# Side-chain replacements in a minibinder against the Trichoderma SSCRP protein

Target, the SSCRP protein from Trichoderma: MRFSEIFTFVACLATTAMAGADDKTPKASPSVYVCEHVGFGGLCRHLGAPLDSCQNVPADLNHKLSAVRPNLAAGVCRFYDDFNCQGNSFISTYPGVSDIVSIHPAFNDKIISFKCTGI

Starting minibinder: GNGDDSDEEARLTGEQKLVFRRNYRIIRRFLAAGDKKSAISILTQAIYATKATGKFPKKVREMEALLRRVKQ

Here is the predicted structure of the unmutated complex.
Amino acid sequence: MRFSEIFTFVACLATTAMAGADDKTPKASPSVYVCEHVGFGGLCRHLGAPLDSCQNVPADLNHKLSAVRPNLAAGVCRFYDDFNCQGNSFISTYPGVSDIVSIHPAFNDKIISFKCTGI
Amino acid sequence: GNGDDSDEEARLTGEQKLVFRRNYRIIRRFLAAGDKKSAISILTQAIYATKATGKFPKKVREMEALLRRVKQ
């Protein structure tokens, strides 16, 4: 019984096909790719970004984000330093911010919510 | 040269060209609305992302020149 070899290496090809976190796909649902570390490293997640709807960052990523990337479908997104799209904010659009420490240092590890426009 | 300004257009994919055009359109929209802060934010992000590739120095110089003009 040697099932694992076939499945394992097919999954490896699927990983290669996902290179670049295809936030460039025009048909994808609106989403924001967020990561703990600059350069999109560490714990990363695709967060749903229903348009014109405030999204609170999940608790396990709250106060941890150093990189954000709206996909094309998300359009221009606003990222806030308080819940429910309150407080100070900055905007971003694809290809996003790979280094919040350098570009928006006041928001490093401060992002708590966001809202995207789709345009 | 190898990978200099004369070769840069040949290295751009059609998708990358569309993204650059889209970002310029967004920046121009903010500038037309008088929202310099938003325009500077998007332009700074585009410069950083483009620099990080190491492949498009002409685009970087063009965007940096625009950023200087917007900040005046």

Every structure and every effect on binding described here was predicted by computation, not measured.

## 1. Positions 42 and 48

A variant with valine in place of the binder's Ile42 and glycine in place of its Tyr48 ranked level with the starting design, which remained the parent sequence. In helix 3, Ile42 had rested against target Ile91, Ser92 and Thr93; the shorter valine reached only Ile91. Glycine gave up the tyrosine's contacts with target Asp99 and Ile103. The binder shifted and rearranged its hydrogen bonds, perhaps offsetting these losses.

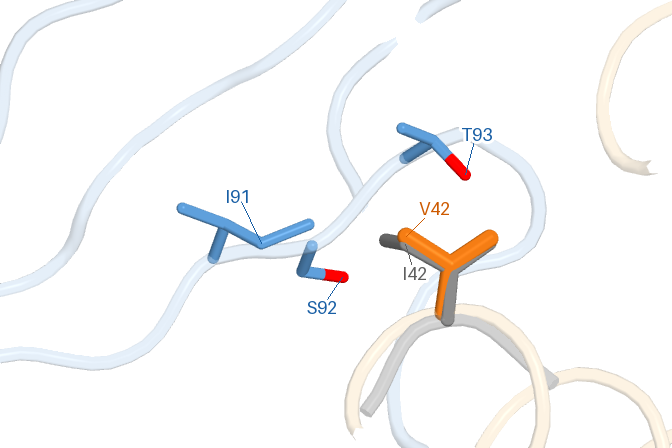
Valine (orange) in place of Ile42 (gray), with target Ile91, Ser92 and Thr93 in blue. Only one of the repeated predictions is pictured each time, with dashes for its possible hydrogen bonds; the text follows the consensus of the predictions, so the two can differ.

## 2. Position 16

Glutamate in place of Gln16 ranked higher and entered the parent sequence. Neither side chain, in binder helix 2, made lasting contact with the target. The replacement added negative charge with little change in size, but the contacts did not explain the predicted gain.

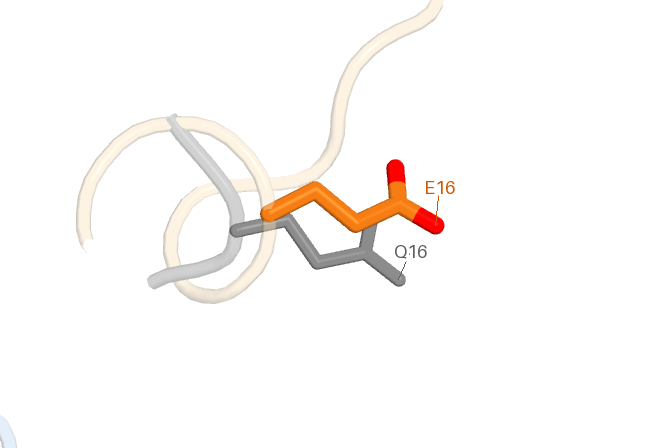
Glutamate in place of Gln16, with no target residue near enough to show.

## 3. Positions 15 and 44

Phenylalanine in place of Glu15, together with isoleucine in place of Thr44, was predicted to be advantageous, and both were retained. Neither original residue had engaged the target steadily. The new ring in helix 2 lay against target Leu72 and Tyr94, while the isoleucine in helix 3 only grazed target Ile103. Binder Arg22 gained a hydrogen bond to the backbone of target Leu72, and binder Gln45 lost one to target His104. Covering nonpolar surface with an aromatic ring plausibly helped, although neither replacement was tested alone.

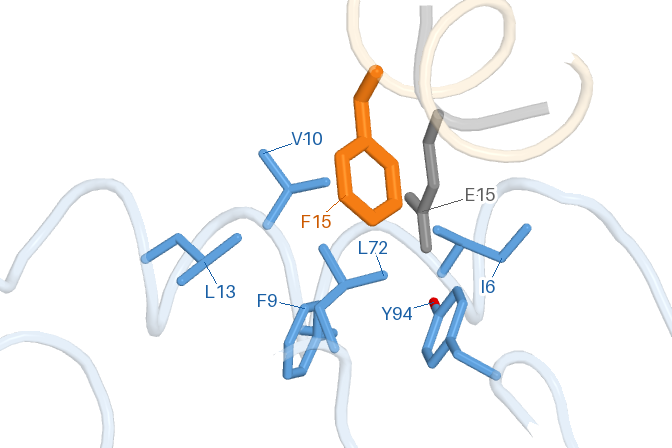
Phenylalanine in place of Glu15, among target residues including Phe9, Leu72 and Tyr94.

## 4. Positions 20 and 52

With valine in place of Phe20 and tryptophan in place of Ala52, the binder scored below the parent sequence, and the pair was dropped. These positions, in helices 2 and 3, had no persistent target partner before or after. The cause may have lain in the binder's own packing, since the interface contacts offered no explanation.

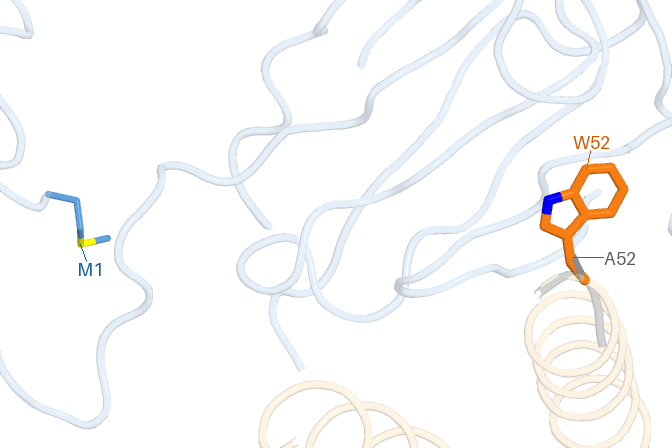
Tryptophan in place of Ala52, shown with target Met1.

## 5. Position 41

Threonine in place of Ser41 brought a predicted gain and was carried forward. The serine, in helix 3, had formed a hydrogen bond to the backbone of target Ile91; threonine, with its additional methyl group, packed against that residue instead. Binder Gln45, one helical turn away, also recovered its bond to target His104. Either change could have outweighed the lost backbone bond.

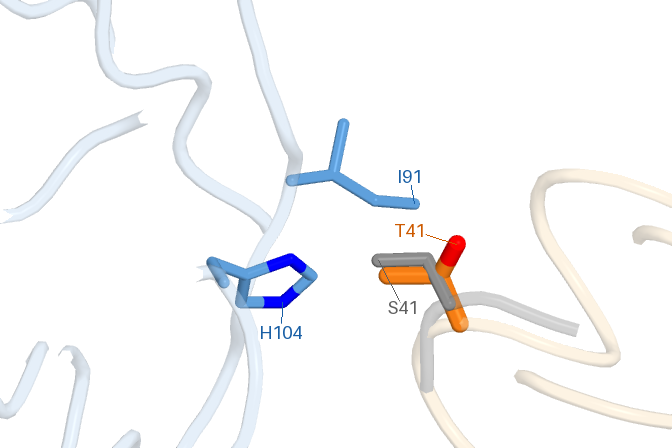
Threonine in place of Ser41, beside target Ile91 and His104.

## 6. Positions 26 and 56

Valine in place of Ile26 and lysine in place of Phe56 were predicted to be tolerated, leaving the parent sequence as it was. In helix 2, Ile26 had spanned target Val76 and Thr93, whereas valine met only Val76. Binder Arg22 also lost its bond to the backbone of target Leu72. Position 56, in a binder loop, held no regular contact in either form. A slightly smaller nonpolar group apparently sufficed at position 26.

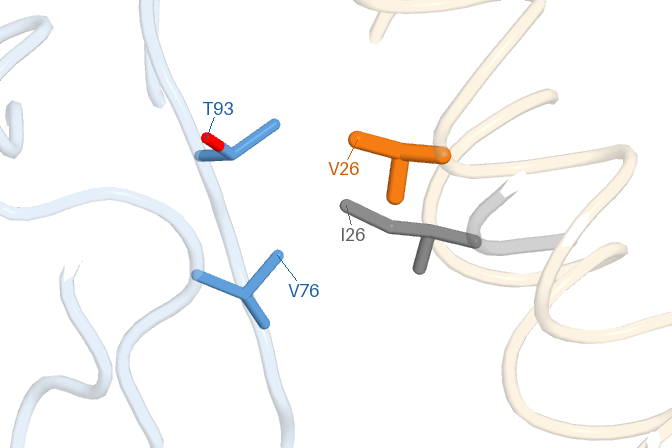
Valine in place of Ile26, with target Val76 and Thr93.

## 7. Position 53

Serine in place of Thr53 made no appreciable difference to the ranking and was not kept. Neither residue, in helix 3, settled against the target, so removing the methyl group sacrificed no interface packing.

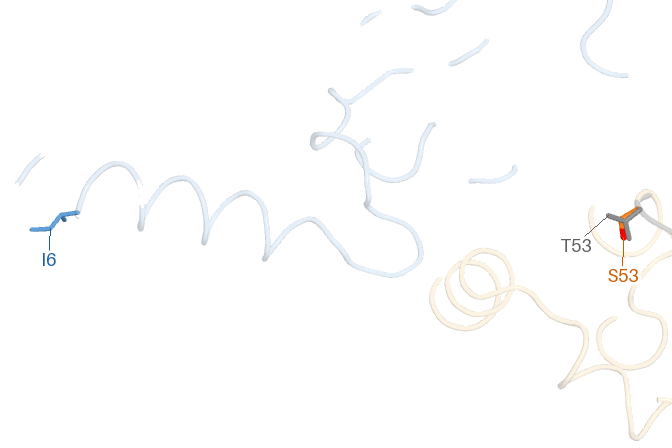
Serine in place of Thr53, shown with target Ile6.

## 8. Position 48

The variant with histidine in place of Tyr48 scored alongside the parent sequence and did not displace it. Tyrosine had lain against target Asp99 and Ile103 and hydrogen-bonded to the aspartate. The smaller ring kept only the Ile103 contact as the binder moved on the target. As with glycine earlier, the link to target Asp99 appeared dispensable.

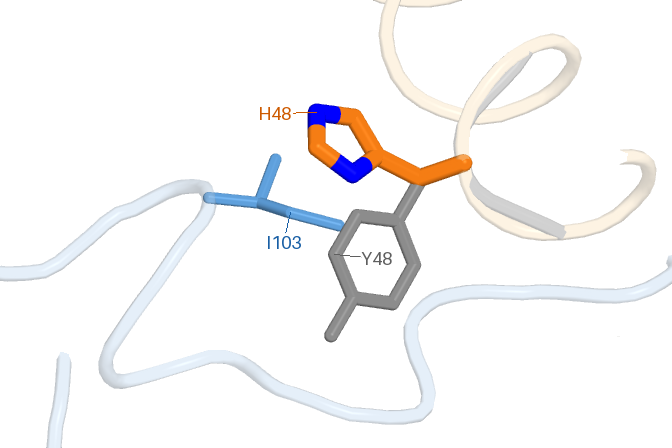
Histidine in place of Tyr48 near target Ile103, with the old binder superimposed on the new pose.

## 9. Positions 19 and 23

Serine in place of Val19, combined with aspartate in place of Asn23, was expected to give a weaker binder and was set aside. Both original residues had faced target Tyr94 from helix 2, valine packing against it and asparagine bonding to its backbone. Serine lost touch, and aspartate barely reached it. Binder Phe15 and Arg22 each lost an interaction with target Leu72, and binder Ile42 parted from target Thr93. Reduced nonpolar cover or an uncompensated charge near the backbone could have been responsible.

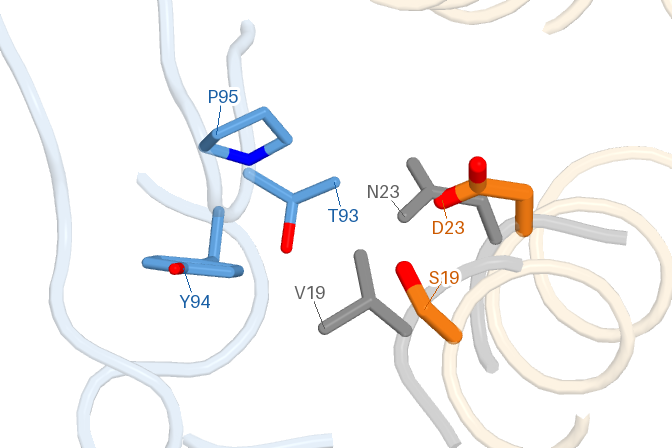
Serine in place of Val19 and aspartate in place of Asn23, with target Thr93, Tyr94 and Pro95.

## 10. Position 53

Tryptophan in place of Thr53 was predicted to be neutral and was not adopted. Where threonine had lacked a partner, the large indole ring just brushed target Pro95, while binder Phe15 came away from target Leu72. Extra bulk here seemed to add little useful contact.

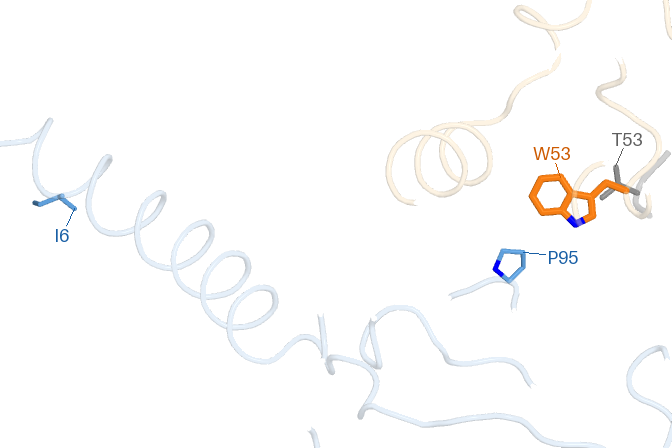
Tryptophan in place of Thr53, with target Ile6 and Pro95.

## 11. Position 16

Restoring glutamine in place of Glu16 left the ranking about the same, so glutamate stayed. Again, neither residue held on to the target. The earlier predicted advantage of glutamate was not evident in this background, suggesting that it was modest or depended on the rest of the sequence.

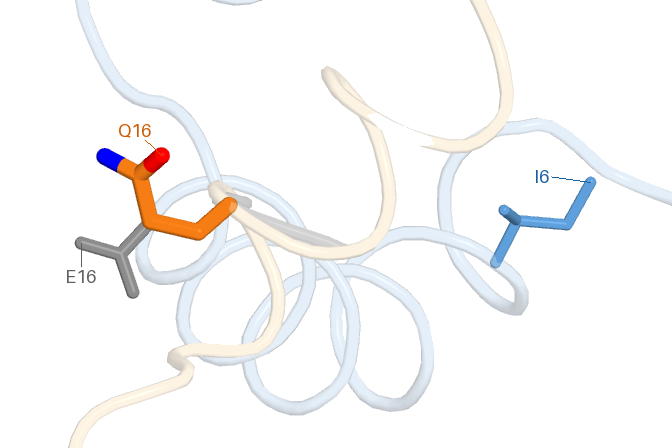
Glutamine in place of Glu16, shown with target Ile6.

## 12. Positions 23 and 48

Leucine in place of Asn23 and histidine in place of Tyr48 together produced neither a predicted gain nor a loss, and the parent sequence stood. Leucine's side chain could not form the hydrogen bond to the backbone of target Tyr94 and merely skimmed target Thr93, Tyr94 and Pro95. Histidine again kept target Ile103 and released Asp99. Loss of the asparagine's bond alone therefore seemed unlikely to explain variant 9.

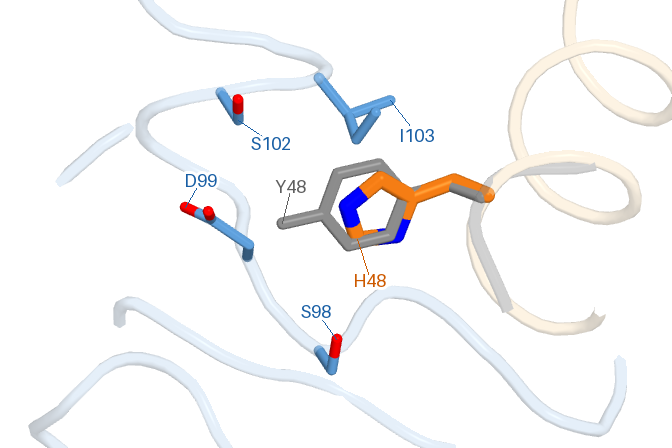
Histidine in place of Tyr48, with target Ser98, Asp99, Ser102 and Ile103.

## 13. Position 45

Isoleucine in place of Gln45 was predicted to be severely damaging and was rejected. From helix 3, glutamine had hydrogen-bonded to target Ser92, His104 and the backbone of Ile91, while lying against Ser92 and Val97. Isoleucine still fitted against target Ser92, Gly96 and Val97 but formed none of those bonds. Nonpolar packing apparently could not compensate for leaving the target's polar groups without their partner.

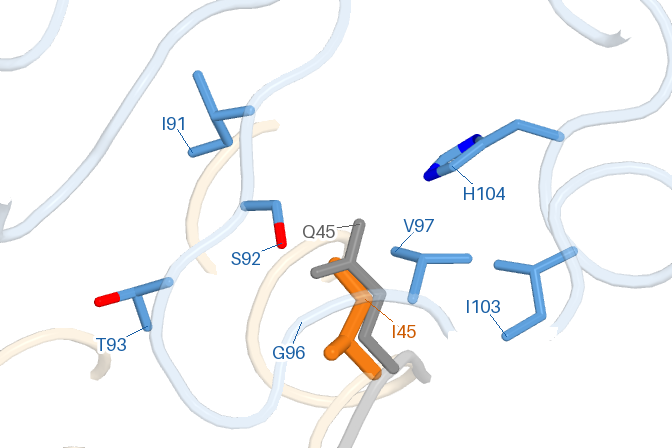
Isoleucine in place of Gln45, among target residues including Ser92, Gly96, Val97 and His104.

## 14. Positions 22 and 23

With glutamine in place of both Arg22 and Asn23, the variant ranked close to the parent sequence, which was kept. In a shifted pose, binder Gln22 preserved the bond to the backbone of target Leu72 and leaned on target Ile119, but lacked arginine's packing with Leu72 and its bond to target Thr93. Binder Gln23 exchanged the backbone bond to target Tyr94 for glancing contact with Tyr94 and Pro95. This part of helix 2 seemed to accept alternative polar arrangements.

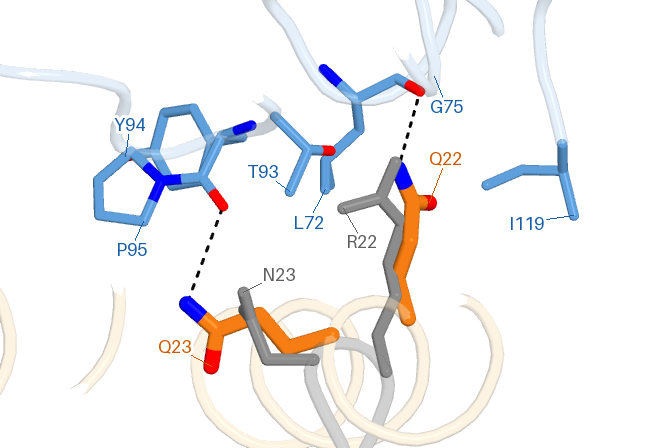
Glutamine in place of Arg22 and Asn23, with target residues including Leu72, Thr93, Tyr94 and Ile119.

## 15. Positions 22 and 45

Leucine in place of Arg22 and arginine in place of Gln45 scored far below the parent sequence and were discarded. Leucine nestled against target Leu72 and Ile119 without the former hydrogen bonds. Binder Arg45 lost all of glutamine's bonds and lay against target Ile103 instead. The binder shifted, gaining contacts along helix 2 but detaching its Tyr48 from target Asp99 and Ile103. Arginine was plausibly too long for the glutamine's site, although the leucine may have contributed to the predicted loss.

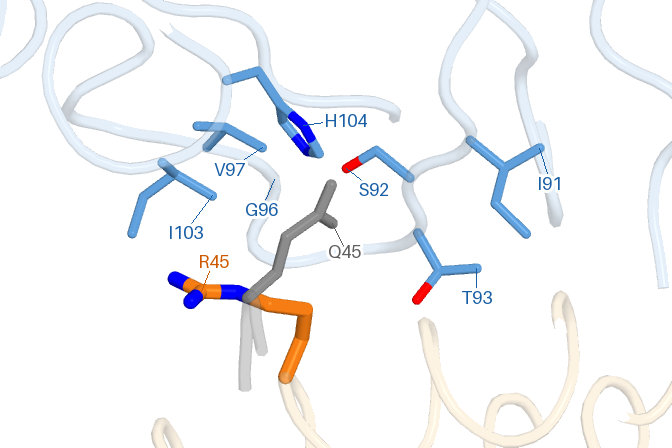
Arginine in place of Gln45, among target residues including Ser92, Val97, Ile103 and His104.

## 16. Position 45

Glutamate in place of Gln45 was predicted to be tolerated, though it was not carried forward. Similar in shape to glutamine, it kept the bonds to target Ser92 and His104 and the packing against Ser92 and Val97, losing only the bond to the backbone of target Ile91. Binder Phe15 and Phe30 gained contacts with target Lys24 and Val76, respectively. Reach and the ability to accept hydrogen bonds seemed to matter more than neutrality.

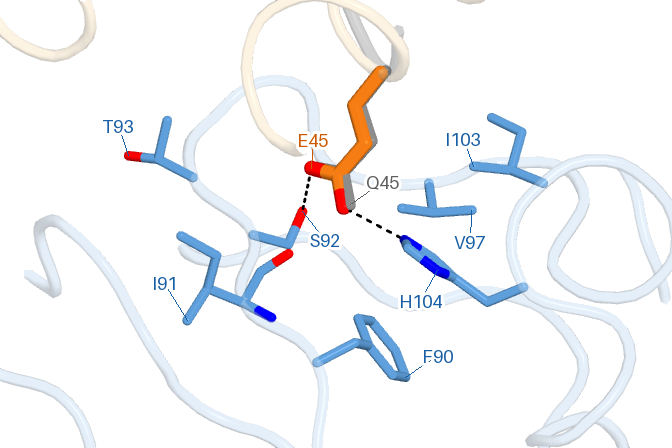
Glutamate in place of Gln45, among target residues including Ile91, Ser92, Val97 and His104.

## 17. Position 42

On its own, valine in place of Ile42 ranked on a par with the parent sequence, and isoleucine remained. As in the first variant, the shorter side chain held target Ile91 while losing Ser92 and Thr93, which suggested that those outer contacts contributed little.

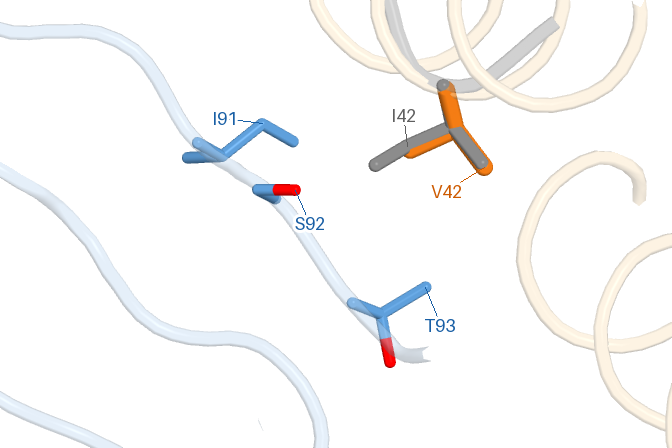
Valine in place of Ile42, beside target Ile91, Ser92 and Thr93.

## 18. Position 45

Threonine in place of Gln45 ranked lower and was not retained. It sat against target Val97 and Ile103, with none of glutamine's bonds to target Ile91, Ser92 or His104. The predicted loss was milder than with isoleucine, but polarity alone did not suffice, probably because the hydroxyl lay too close to the helix to reach those partners.

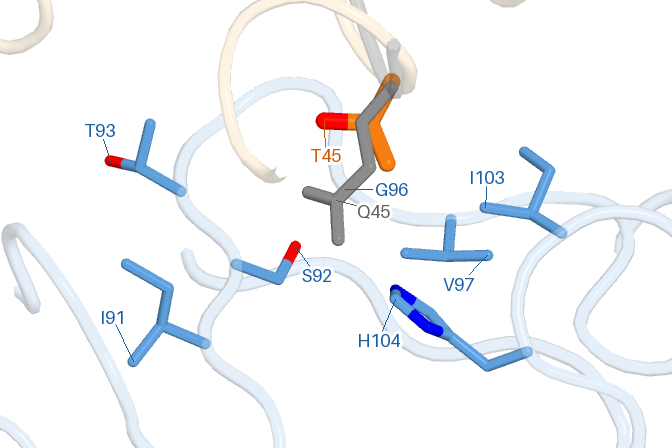
Threonine in place of Gln45, among target residues including Ser92, Val97, Ile103 and His104.

## The final design and what the predictions favored

The best design was variant 5, which carried phenylalanine in place of Glu15, glutamate in place of Gln16, threonine in place of Ser41 and isoleucine in place of Thr44. It ranked far higher than the starting design, and its interface was predicted with confidence.

Final sequence: GNGDDSDEEARLTGFEKLVFRRNYRIIRRFLAAGDKKSAITILIQAIYATKATGKFPKKVREMEALLRRVKQ

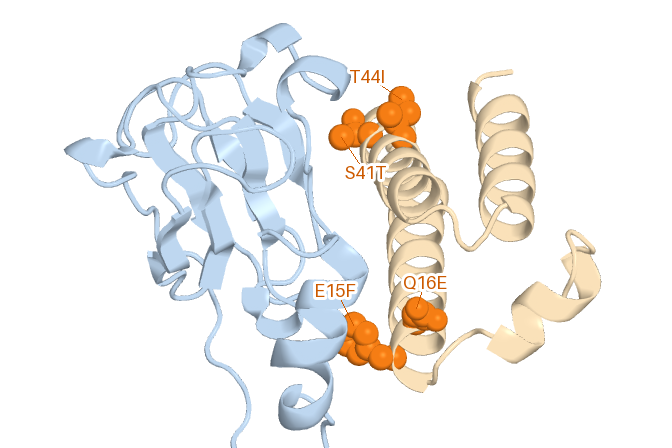
The final complex, with the target pale blue, the binder pale orange and the side chains that differ from the start as orange spheres.

Above all, the predictions favored glutamine or glutamate at binder position 45, long enough to hydrogen-bond to target Ser92 and His104. Nearby, binder Phe30, Thr41 and Ile42 gathered around target Ile91, with threonine preferred to serine at position 41. Along helix 2, the favored design covered target Leu72 and Tyr94 with the nonpolar Phe15, Leu18 and Val19, although positions 15 and 19 were changed only in paired variants, and positions 18 and 30 were never varied.

Other binder contacts allowed more freedom: valine served at positions 26 and 42, glutamine at 22, leucine or glutamine at 23, and histidine at 48. The predictions argued against short branched side chains at position 45, probably against arginine there, and against combining a small polar residue at 19 with an acid at 23. They favored a binder that kept the target's nonpolar patches covered while reaching its serine and histidine with a well-fitted polar group.